Designing a minibinder against bacterial D-aminoacyl-tRNA deacylase

The target, D-aminoacyl-tRNA deacylase: MRVVLQRVSEASVLVDGEVVGAIGPGRGLLLFVGFTHGDGPDVLPRMADKILRLRIFADSAGKMNLSALDVGASLLVVSQFTLYADIRQGRRPSFTDALPPDPAALLFDAFVRELRSSGLTVSTGRFGAHMEVRLVNDGPVTLFLDDRELWPKGD

The starting binder, 86 residues long: SEERRKKRKLKRIVKKLAKEAKKEYRKEGVPEEQLKFLEFLFWLGVYLGLEEIAENPEKSAEEIAKGILEWAIEVFKKYLEKQKKQ

The two are predicted to dock like this:
Amino acid sequence: MRVVLQRVSEASVLVDGEVVGAIGPGRGLLLFVGFTHGDGPDVLPRMADKILRLRIFADSAGKMNLSALDVGASLLVVSQFTLYADIRQGRRPSFTDALPPDPAALLFDAFVRELRSSGLTVSTGRFGAHMEVRLVNDGPVTLFLDDRELWPKGD
Amino acid sequence: SEERRKKRKLKRIVKKLAKEAKKEYRKEGVPEEQLKFLEFLFWLGVYLGLEEIAENPEKSAEEIAKGILEWAIEVFKKYLEKQKKQ
């Protein structure tokens, strides 16, 4: 499971010219989420807890000491299978490491459910659609999270 | 605890239901690659069902397992129809 996290002041997802999910203006996170083969539901609460408790929001002294939970951030969650692109061979990306759409959609929905259990506002894109994603990165702050790097043995 | 025993019972019932469902679809000629998705559905179903036990102490493990089976079969049937319409 991979997540690209961006701290945003606002973000939105459009499908066919319509807004299907939006957050802000205010304190927010945009999450691009992808799954790989062998991913199951057990990683979802671990990744959600990690994201929600990361100290990446400024306190009154301007230091990154506050979490999304501390500030009551809004979350926009967008499916992104291309986080599992293999670009090591040739110029054409390979996506064979990405989990197929049917199980990926179900894990995505379960991950959104985990995030919503925090009581924070959680908006989503449209899984499998062509999406236009608009954002203002506030920082900038961009983090890459990989469950196999964070928890190498899958405890 | 009662909750812990109900969780074990749910896992046991769903494991049996998953085995029987896979056996039936295998007899119908469903490839092992597609049966991996059915196994995944039961895996996810158990995970959600364990959360449901904590939230709904009045529901039996049998009631939750029945819901998992019905959901998994409904999703799997739609998946198989999509595989045929390629």
């Amino acid at each position: 499971m991979r997540v690209v996290l961006q701290r945003v002041s606002e973000a939105s997802v459009l499908v066919d010219g319509e807004v299907v999910g939006a957050i802000g203006p205010g304190r927010g996170l945009l999450l691009f989420v992808g799954f790989t083969h062998g991913d199951g539901p057990d990683v979802l609460p671990r990744m959600a807890d990690k994201i929600l408790r990361l100290r990446i929001f400024a306190d009154s002294a301007g230091k990154m000491n506050l979490s999304a939970l501390d500030v009551g951030a809004s979350l926009l969650v967008v499916s992104q299978f291309t986080l599992y692109a293999d670009i090591r061979q040739g110029r054409r990306p390979s996506f064979t490491d990405a989990l197929p759409p049917d199980p990926a959609a179900l894990l995505f929905d379960a991950f959104v459910r985990e995030l919503r259990s925090s009581g924070l506002t959680v908006s989503t894109g449209r899984f499998g659609a062509h999406m236009e994603v608009r954002l203002v990165n506030d920082g900038p702050v961009t983090l890459f999270l990989d469950d196999r790097e964070l928890w190498p043995k899958g405890d | 605890s009662e909750e812990r025993r109900k969780k074990r019972k749910l896992k046991r019932i769903v494991k049996k239901l998953a085995k029987e469902a896979k056996k039936e679809y295998r007899k119908e000629g469903v490839p092992e690659e597609q049966l991996k998705f059915l196994e995944f559905l039961f895996w996810l179903g158990v995970y959600l069902g364990l959360e449901e036990i904590a939230e709904n102490p009045e529901k039996s493990a049998e009631e939750i397992a029945k819901g998992i089976l019905e959901w998994a079969i409904e999703v799997f049937k739609k998946y198989l129809e999509k595989q045929k319409k390629q």

The site was mostly helical. Target Pro41, Leu44, Pro45, Pro103, Leu106, Leu107 and Ala110 formed a nonpolar surface beside a loop containing Asp39 and Gly40, with further charges on Asp42, Asp102, Arg113 and Glu114. The binder laid its second helix across this surface, using positions 37 to 51, while positions 71, 79 and 82 approached from its third helix.

Nothing was tested at the bench: all structures and effects on binding were computed predictions. Each candidate was made from, and compared with, the best design so far, called the incumbent. Swapped residues always belonged to the binder, and their contact partners to the target.

Candidate 1. The swaps were phenylalanine 40 to tryptophan, tyrosine 47 to leucine, leucine 48 to alanine and glutamate 51 to proline. Phe40 had rested on target Pro103, Leu106 and Leu107, Tyr47 had met Pro41, Pro45 and Glu114, and the other two had touched Arg113. Predicted binding was far weaker, with no reliable placement on the target. Proline may have disrupted the helix, though no swap was tested alone.

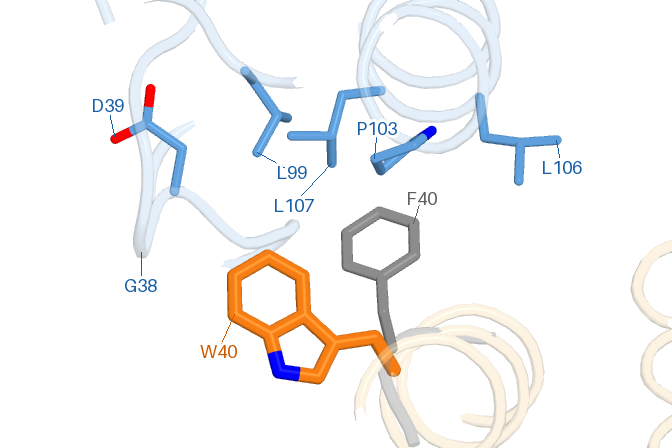
Phenylalanine 40 to tryptophan, overlaid on the earlier pose near target Pro103, Leu106 and Leu107, with the old side chain gray, the new one orange and target residues blue. Here and below, any dashes link polar atoms that lie close in one sampled model; the description keeps to bonds found in a majority of the models.

Candidate 2. This combined tryptophan 43 to leucine, leucine 48 to isoleucine, glutamate 51 to tryptophan and lysine 82 to glutamine. Trp43 had covered target Asp39 through Pro41, Leu48 and Glu51 had met Arg113, and Lys82 had formed a salt bridge with Asp102. It was expected to be a weaker binder. Trp51 lay against target Arg113, Glu114 and Ser117, and binder Glu55 paired with Arg113, but the other new residues only grazed the surface. Losing the Asp102 bridge and nearby packing probably outweighed the gains.

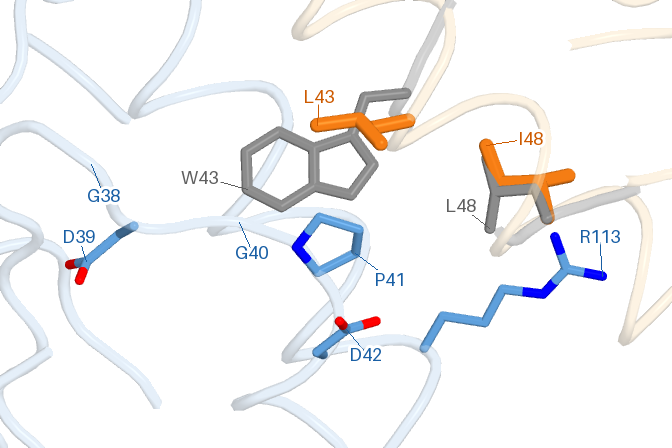
Tryptophan 43 to leucine and leucine 48 to isoleucine, with target Pro41 and Arg113.

Candidate 3. Two rings changed, phenylalanine 40 to leucine and tyrosine 47 to phenylalanine. The first had occupied the patch around target Pro103, and the second had hydrogen-bonded to Glu114. Predicted binding became much weaker, and the pose was uncertain. Phenylalanine lacks the hydroxyl that made this bond, a plausible part of the cost.

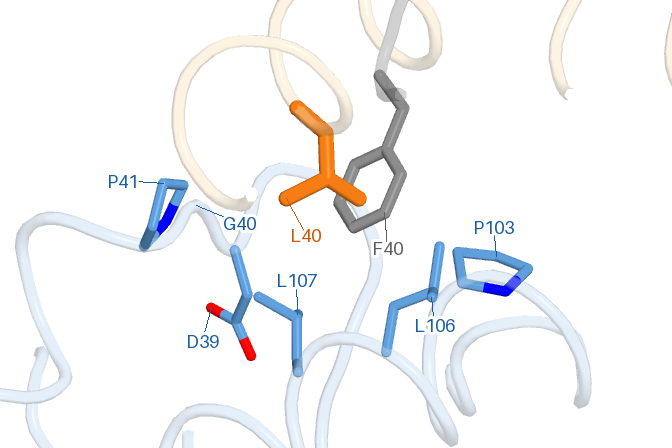
Phenylalanine 40 to leucine, near target Pro103, Leu106 and Leu107.

Candidate 4. Leucine 41 to tyrosine accompanied tyrosine 47 to glutamate. Leu41 had brushed target Leu106, while Tyr47 had spanned Pro41 and Pro45. The result was expected to be a far weaker binder, and no dependable complex emerged. Glutamate likely sacrificed ring packing while bringing a negative charge toward target Glu114.

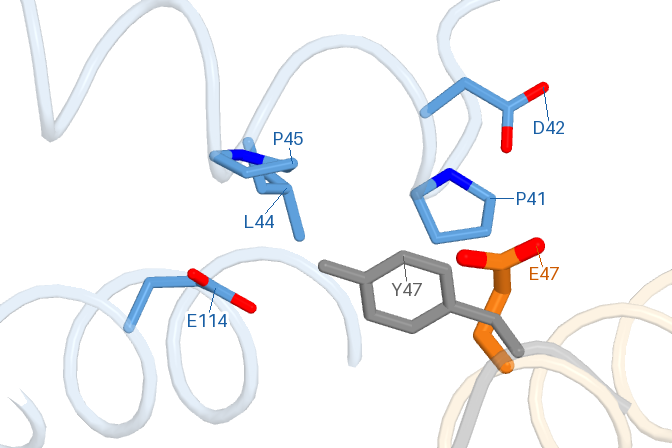
Tyrosine 47 to glutamate, overlaid on the earlier pose near target Pro41, Pro45 and Glu114.

Candidate 5. The swaps were leucine 41 to phenylalanine, leucine 44 to methionine, leucine 48 to aspartate and tyrosine 79 to arginine. Binder Leu41 had skimmed target Leu106, binder Leu44 had contacted Pro41 and Leu106, and Leu48 and Tyr79 had leaned on Arg113 and Asp102, respectively. Predicted binding was far weaker. Without a trustworthy pose, contacts could not explain the loss.

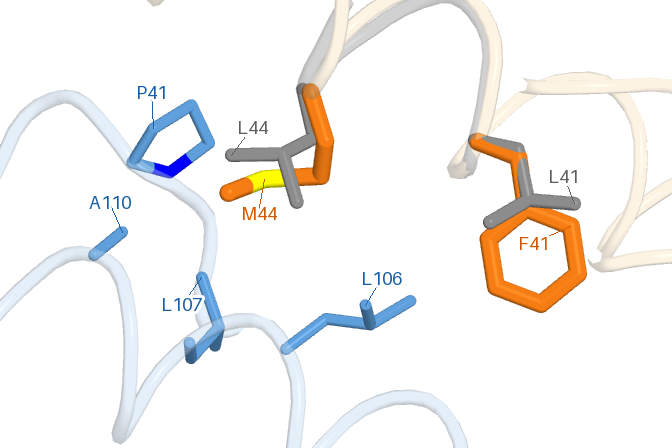
Leucine 44 to methionine and leucine 41 to phenylalanine, overlaid on the earlier pose near target Pro41 and Leu106.

Candidate 6. This carried phenylalanine 37 to isoleucine, tryptophan 43 to arginine, leucine 44 to lysine and glutamate 51 to tryptophan. Phe37 had covered target Asp102, Pro103 and Leu106, the next two had shared Pro41, and Glu51 had paired with Arg113. A much weaker binder was expected, with its position unresolved. Lysine at 44 may have forced a charge against nonpolar surface.

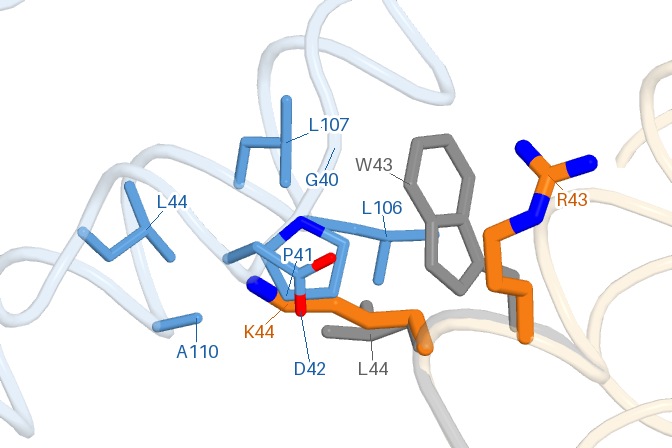
Leucine 44 to lysine and tryptophan 43 to arginine, overlaid on the earlier pose near target Pro41 and Leu106.

Candidate 7. Phenylalanine 37 to tyrosine came with phenylalanine 40 to lysine, glutamate 51 to leucine and tryptophan 71 to methionine. Both phenylalanines had pressed against target Pro103 and Leu106, Glu51 had met Arg113, and Trp71 had grazed Leu106. Predicted binding was far weaker, without a credible pose. Burying Lys40 would probably have been costly, since charged groups prefer water.

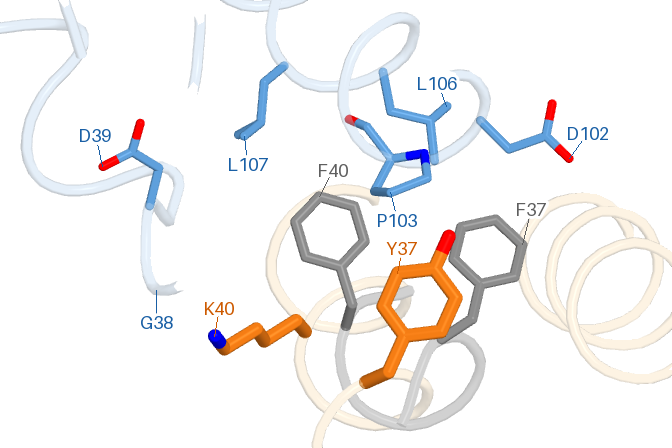
Phenylalanine 40 to lysine and phenylalanine 37 to tyrosine, with target Asp102, Pro103 and Leu106.

Candidate 8. The swaps were phenylalanine 40 to leucine, leucine 44 to asparagine, tyrosine 47 to tryptophan and lysine 82 to aspartate. The first three had covered the target's nonpolar surface, and Lys82 had paired with Asp102. This was expected to be a far weaker binder and could not be placed reliably. Polar Asn44 and repulsion between Asp82 and target Asp102 were both plausible causes.

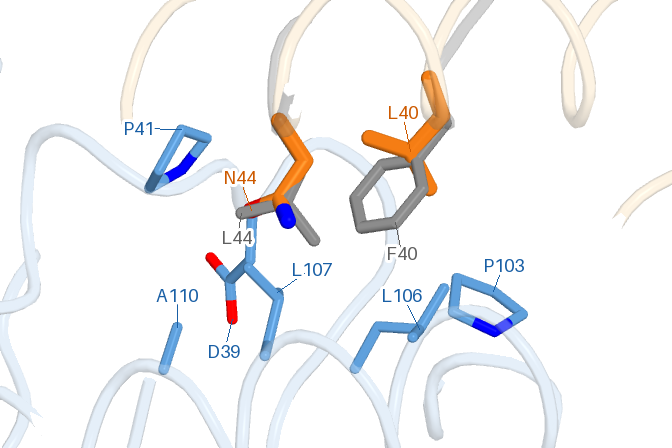
Phenylalanine 40 to leucine and leucine 44 to asparagine, overlaid on the earlier pose near target Pro103 and Leu106.

Candidate 9. Leucine 41 to aspartate joined tyrosine 47 to phenylalanine, leucine 48 to methionine and glutamate 51 to leucine. Leu41 had just reached target Leu106, Tyr47 had bonded to Glu114, and the others had contacted Arg113. Predicted binding was much weaker, leaving the arrangement in doubt. The missing hydroxyl and an acid beside target Leu106 may each have contributed.

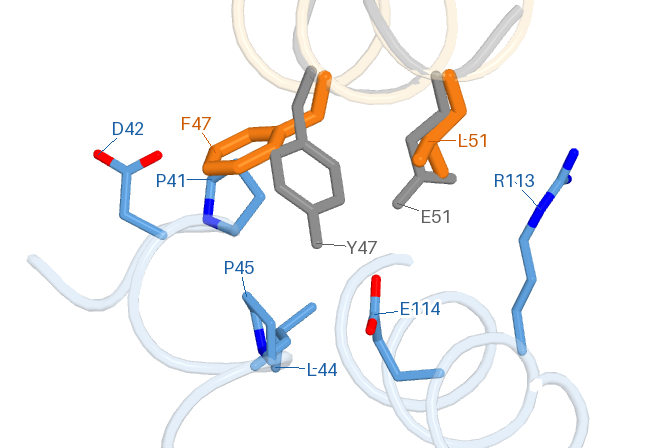
Tyrosine 47 to phenylalanine and glutamate 51 to leucine, overlaid on the earlier pose near target Arg113 and Glu114.

Candidate 10. The swaps were tryptophan 43 to glutamate and glutamate 51 to lysine. Trp43 had lain over target Asp39, Gly40 and Pro41, while Glu51 had bridged to Arg113 close to the like-charged Glu114. Predicted binding was far stronger, and this became the incumbent, carrying both swaps forward. Lys51 formed a salt bridge with target Glu114, and Glu43 kept contact with Pro41 despite the nearby Asp42. Turning repulsion into attraction at Glu114 was the likeliest reason, although neither swap was isolated.

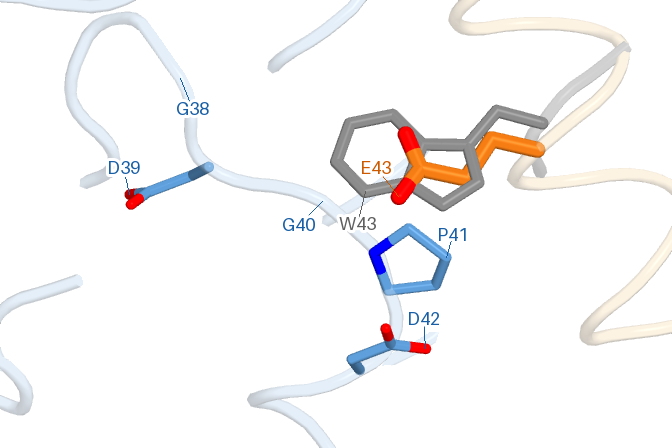
Tryptophan 43 to glutamate, with target Asp39, Gly40, Pro41 and Asp42.

Candidate 11. This combined phenylalanine 40 to histidine, glutamate 43 to leucine, glutamate 55 to proline and tyrosine 79 to phenylalanine. In the incumbent, Phe40 had covered the target's Pro103 patch, Glu43 had touched Pro41, Glu55 had bridged to Arg113, and Tyr79 had brushed Asp102. It was expected to be a much weaker binder, with no settled pose. Polar histidine on a greasy patch, or proline in the second helix, could have been responsible.

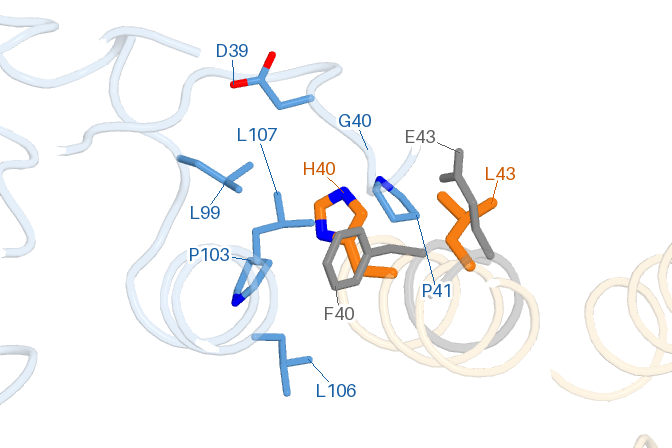
Phenylalanine 40 to histidine and glutamate 43 to leucine, with target Pro41, Pro103 and Leu107.

Candidate 12. Phenylalanine 40 to lysine was paired with tyrosine 47 to phenylalanine. Phe40 had contacted target Pro103, Leu106 and Leu107, and Tyr47 had reached Glu114. Predicted binding was far weaker, and the geometry was unreliable. Both swaps had appeared in earlier losses, consistent with penalties for buried charge and a lost hydrogen bond.

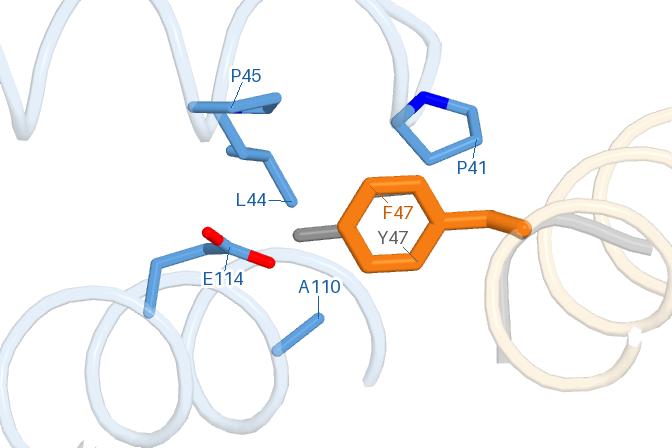
Tyrosine 47 to phenylalanine, with target Pro41, Pro45 and Glu114.

Candidate 13. The swaps were phenylalanine 37 to threonine and leucine 44 to isoleucine. Both old residues had rested on target Leu106, with Phe37 also covering Asp102 and Pro103. A far weaker binder was expected, and no convincing complex formed. Threonine was probably too small to replace the ring, and both newcomers branch near the backbone, which suits helices less well.

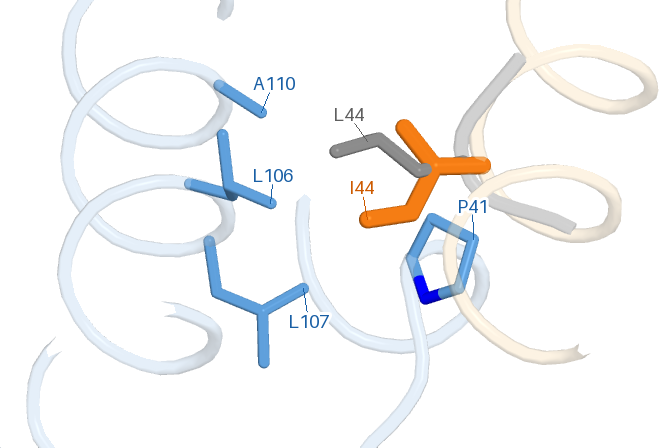
Leucine 44 to isoleucine, with target Pro41, Leu106, Leu107 and Ala110.

Candidate 14. Phenylalanine 37 to glutamate accompanied phenylalanine 40 to valine. These rings, one helical turn apart, had shared target Pro103 and Leu106. Predicted binding was much weaker, with placement uncertain. The swaps likely stripped away nonpolar contact while setting an acid beside target Asp102.

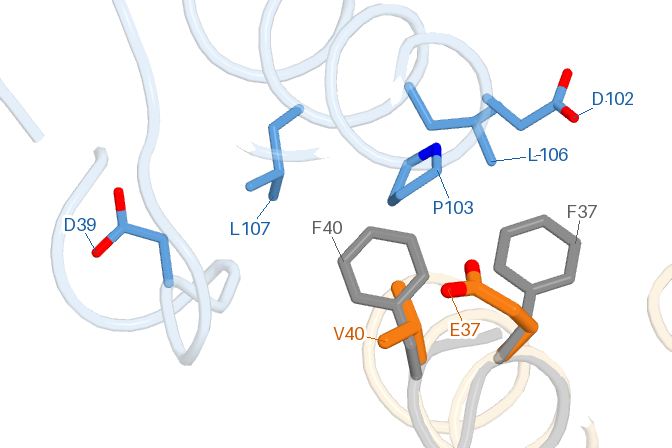
Phenylalanine 37 to glutamate and phenylalanine 40 to valine, overlaid on the earlier pose near target Asp102, Pro103 and Leu106.

Candidate 15. This carried phenylalanine 40 to tyrosine, tyrosine 47 to alanine, glutamate 55 to tyrosine and tryptophan 71 to phenylalanine. Their respective target partners had included Leu107, Glu114, Arg113 and, faintly, Leu106. Predicted binding was weaker, and the binder sat differently. Tyr40 met target Gly38, Leu99 and Pro103 and hydrogen-bonded to the Asp39 backbone, while Phe71 settled on Leu106. Ala47 kept only target Pro41, and Tyr55 scarcely reached Arg113, losses that apparently exceeded the gains.

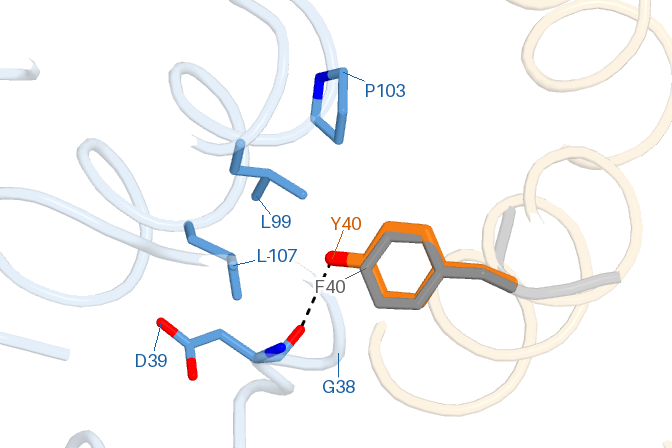
Phenylalanine 40 to tyrosine, with the old binder overlaid on the new pose near target Asp39, Leu99 and Pro103.

Candidate 16. The swaps were phenylalanine 40 to leucine and glutamate 43 to glutamine. Phe40 had touched target Pro103, Leu106 and Leu107, and Glu43 had sat on Pro41 near Asp42. Predicted binding was essentially unchanged, so the incumbent stayed. Leu40 retained target Pro103 and Leu107, while Gln43 held Pro41 without the charge conflict. Either both swaps were neutral or they offset each other. This tolerance of leucine cast more suspicion on the lost hydroxyl in candidate 3.

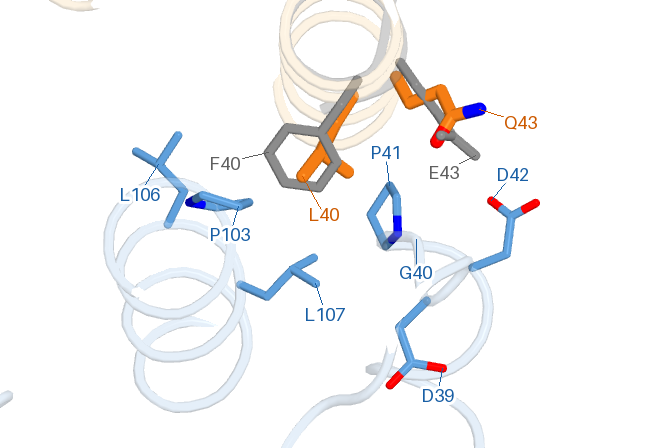
Phenylalanine 40 to leucine and glutamate 43 to glutamine, with target Pro41, Asp42, Pro103 and Leu107.

Candidate 17. Glutamate 43 to lysine came with leucine 44 to isoleucine, tyrosine 79 to isoleucine and lysine 82 to glutamate. The first two had contacted target Pro41 and Leu106, respectively, while Tyr79 had grazed Asp102 and Lys82 had bridged to it. This was expected to be a weaker binder. Lys43 kept target Pro41, Ile44 met Pro41 and Leu107, and Ile79 touched Asp102, but Glu82 found no lasting partner. The broken salt bridge probably mattered, even though binder Tyr47 gained target Leu44 and Ala110.

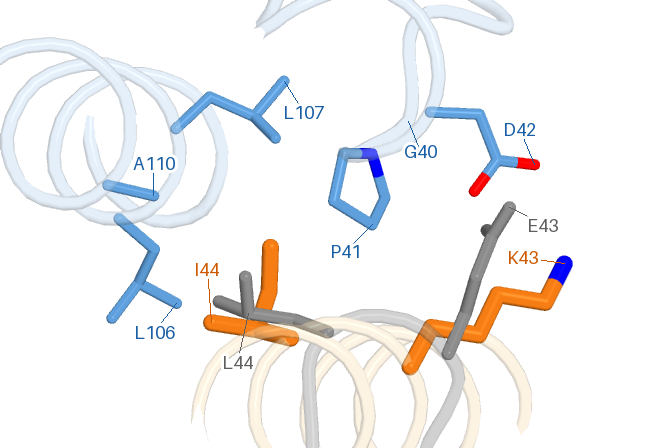
Leucine 44 to isoleucine and glutamate 43 to lysine, with target Pro41, Asp42 and Leu107.

Candidate 18. The swaps were glutamine 34 to tyrosine, glutamate 39 to methionine and valine 46 to leucine in the second helix, plus lysine 84 to arginine in the third. None of the old residues had touched the target consistently. Predicted binding was stronger, and this became the incumbent. The new residues also lacked persistent partners, so contacts did not explain the gain. Better helix stability was one possibility.

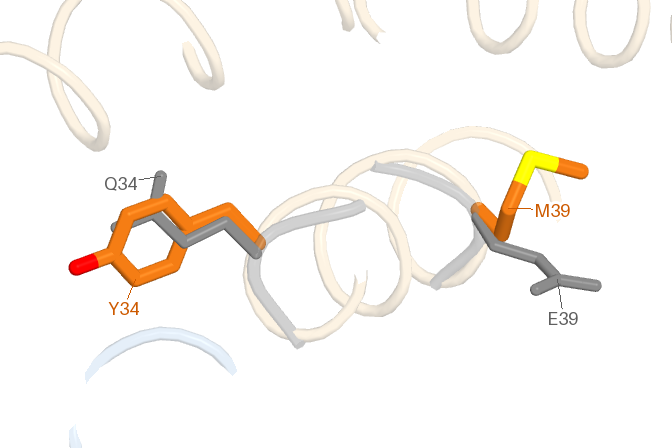
Glutamine 34 to tyrosine and glutamate 39 to methionine, with no target residue close enough to draw.

Candidate 18, which added its swaps to those of candidate 10, was the best overall and was expected to be a far stronger binder than the start.

Its sequence: SEERRKKRKLKRIVKKLAKEAKKEYRKEGVPEEYLKFLMFLFELGLYLGLKEIAENPEKSAEEIAKGILEWAIEVFKKYLEKQRKQ

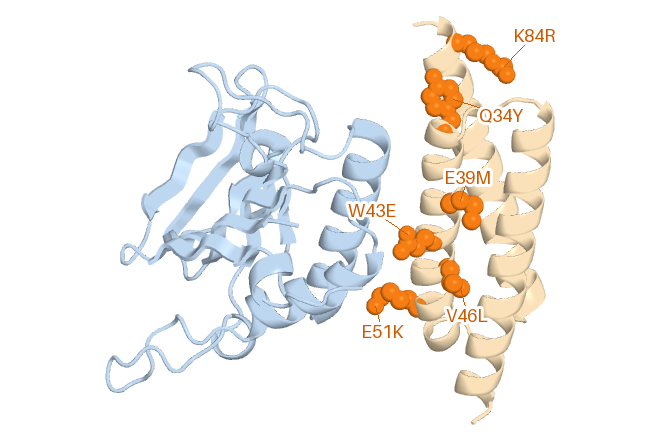
The final complex, with the target pale blue, the binder pale orange and side chains that differ from the start as orange spheres.

For this target, the predictions favored a nonpolar stripe of binder Phe37, Phe40 and Leu44 against the patch formed by target Pro103, Leu106 and Leu107, with leucine tolerated at 40 in one setting. They also favored Tyr47, its ring on target Pro41 and Pro45 and its hydroxyl at Glu114. At the edges, they preferred positive charges facing target acids: Lys51 at Glu114, and Lys82 at Asp102 with Tyr79 alongside. Binder position 43 needed no large ring, as glutamate or glutamine could reach target Pro41.

The predictions disfavored designs with charged or small polar residues in the stripe, any tested replacement of Tyr47, proline in the contacting helix, or loss of the positive charge at binder position 82. Because swaps always came in groups, these preferences were inferred from patterns across candidates.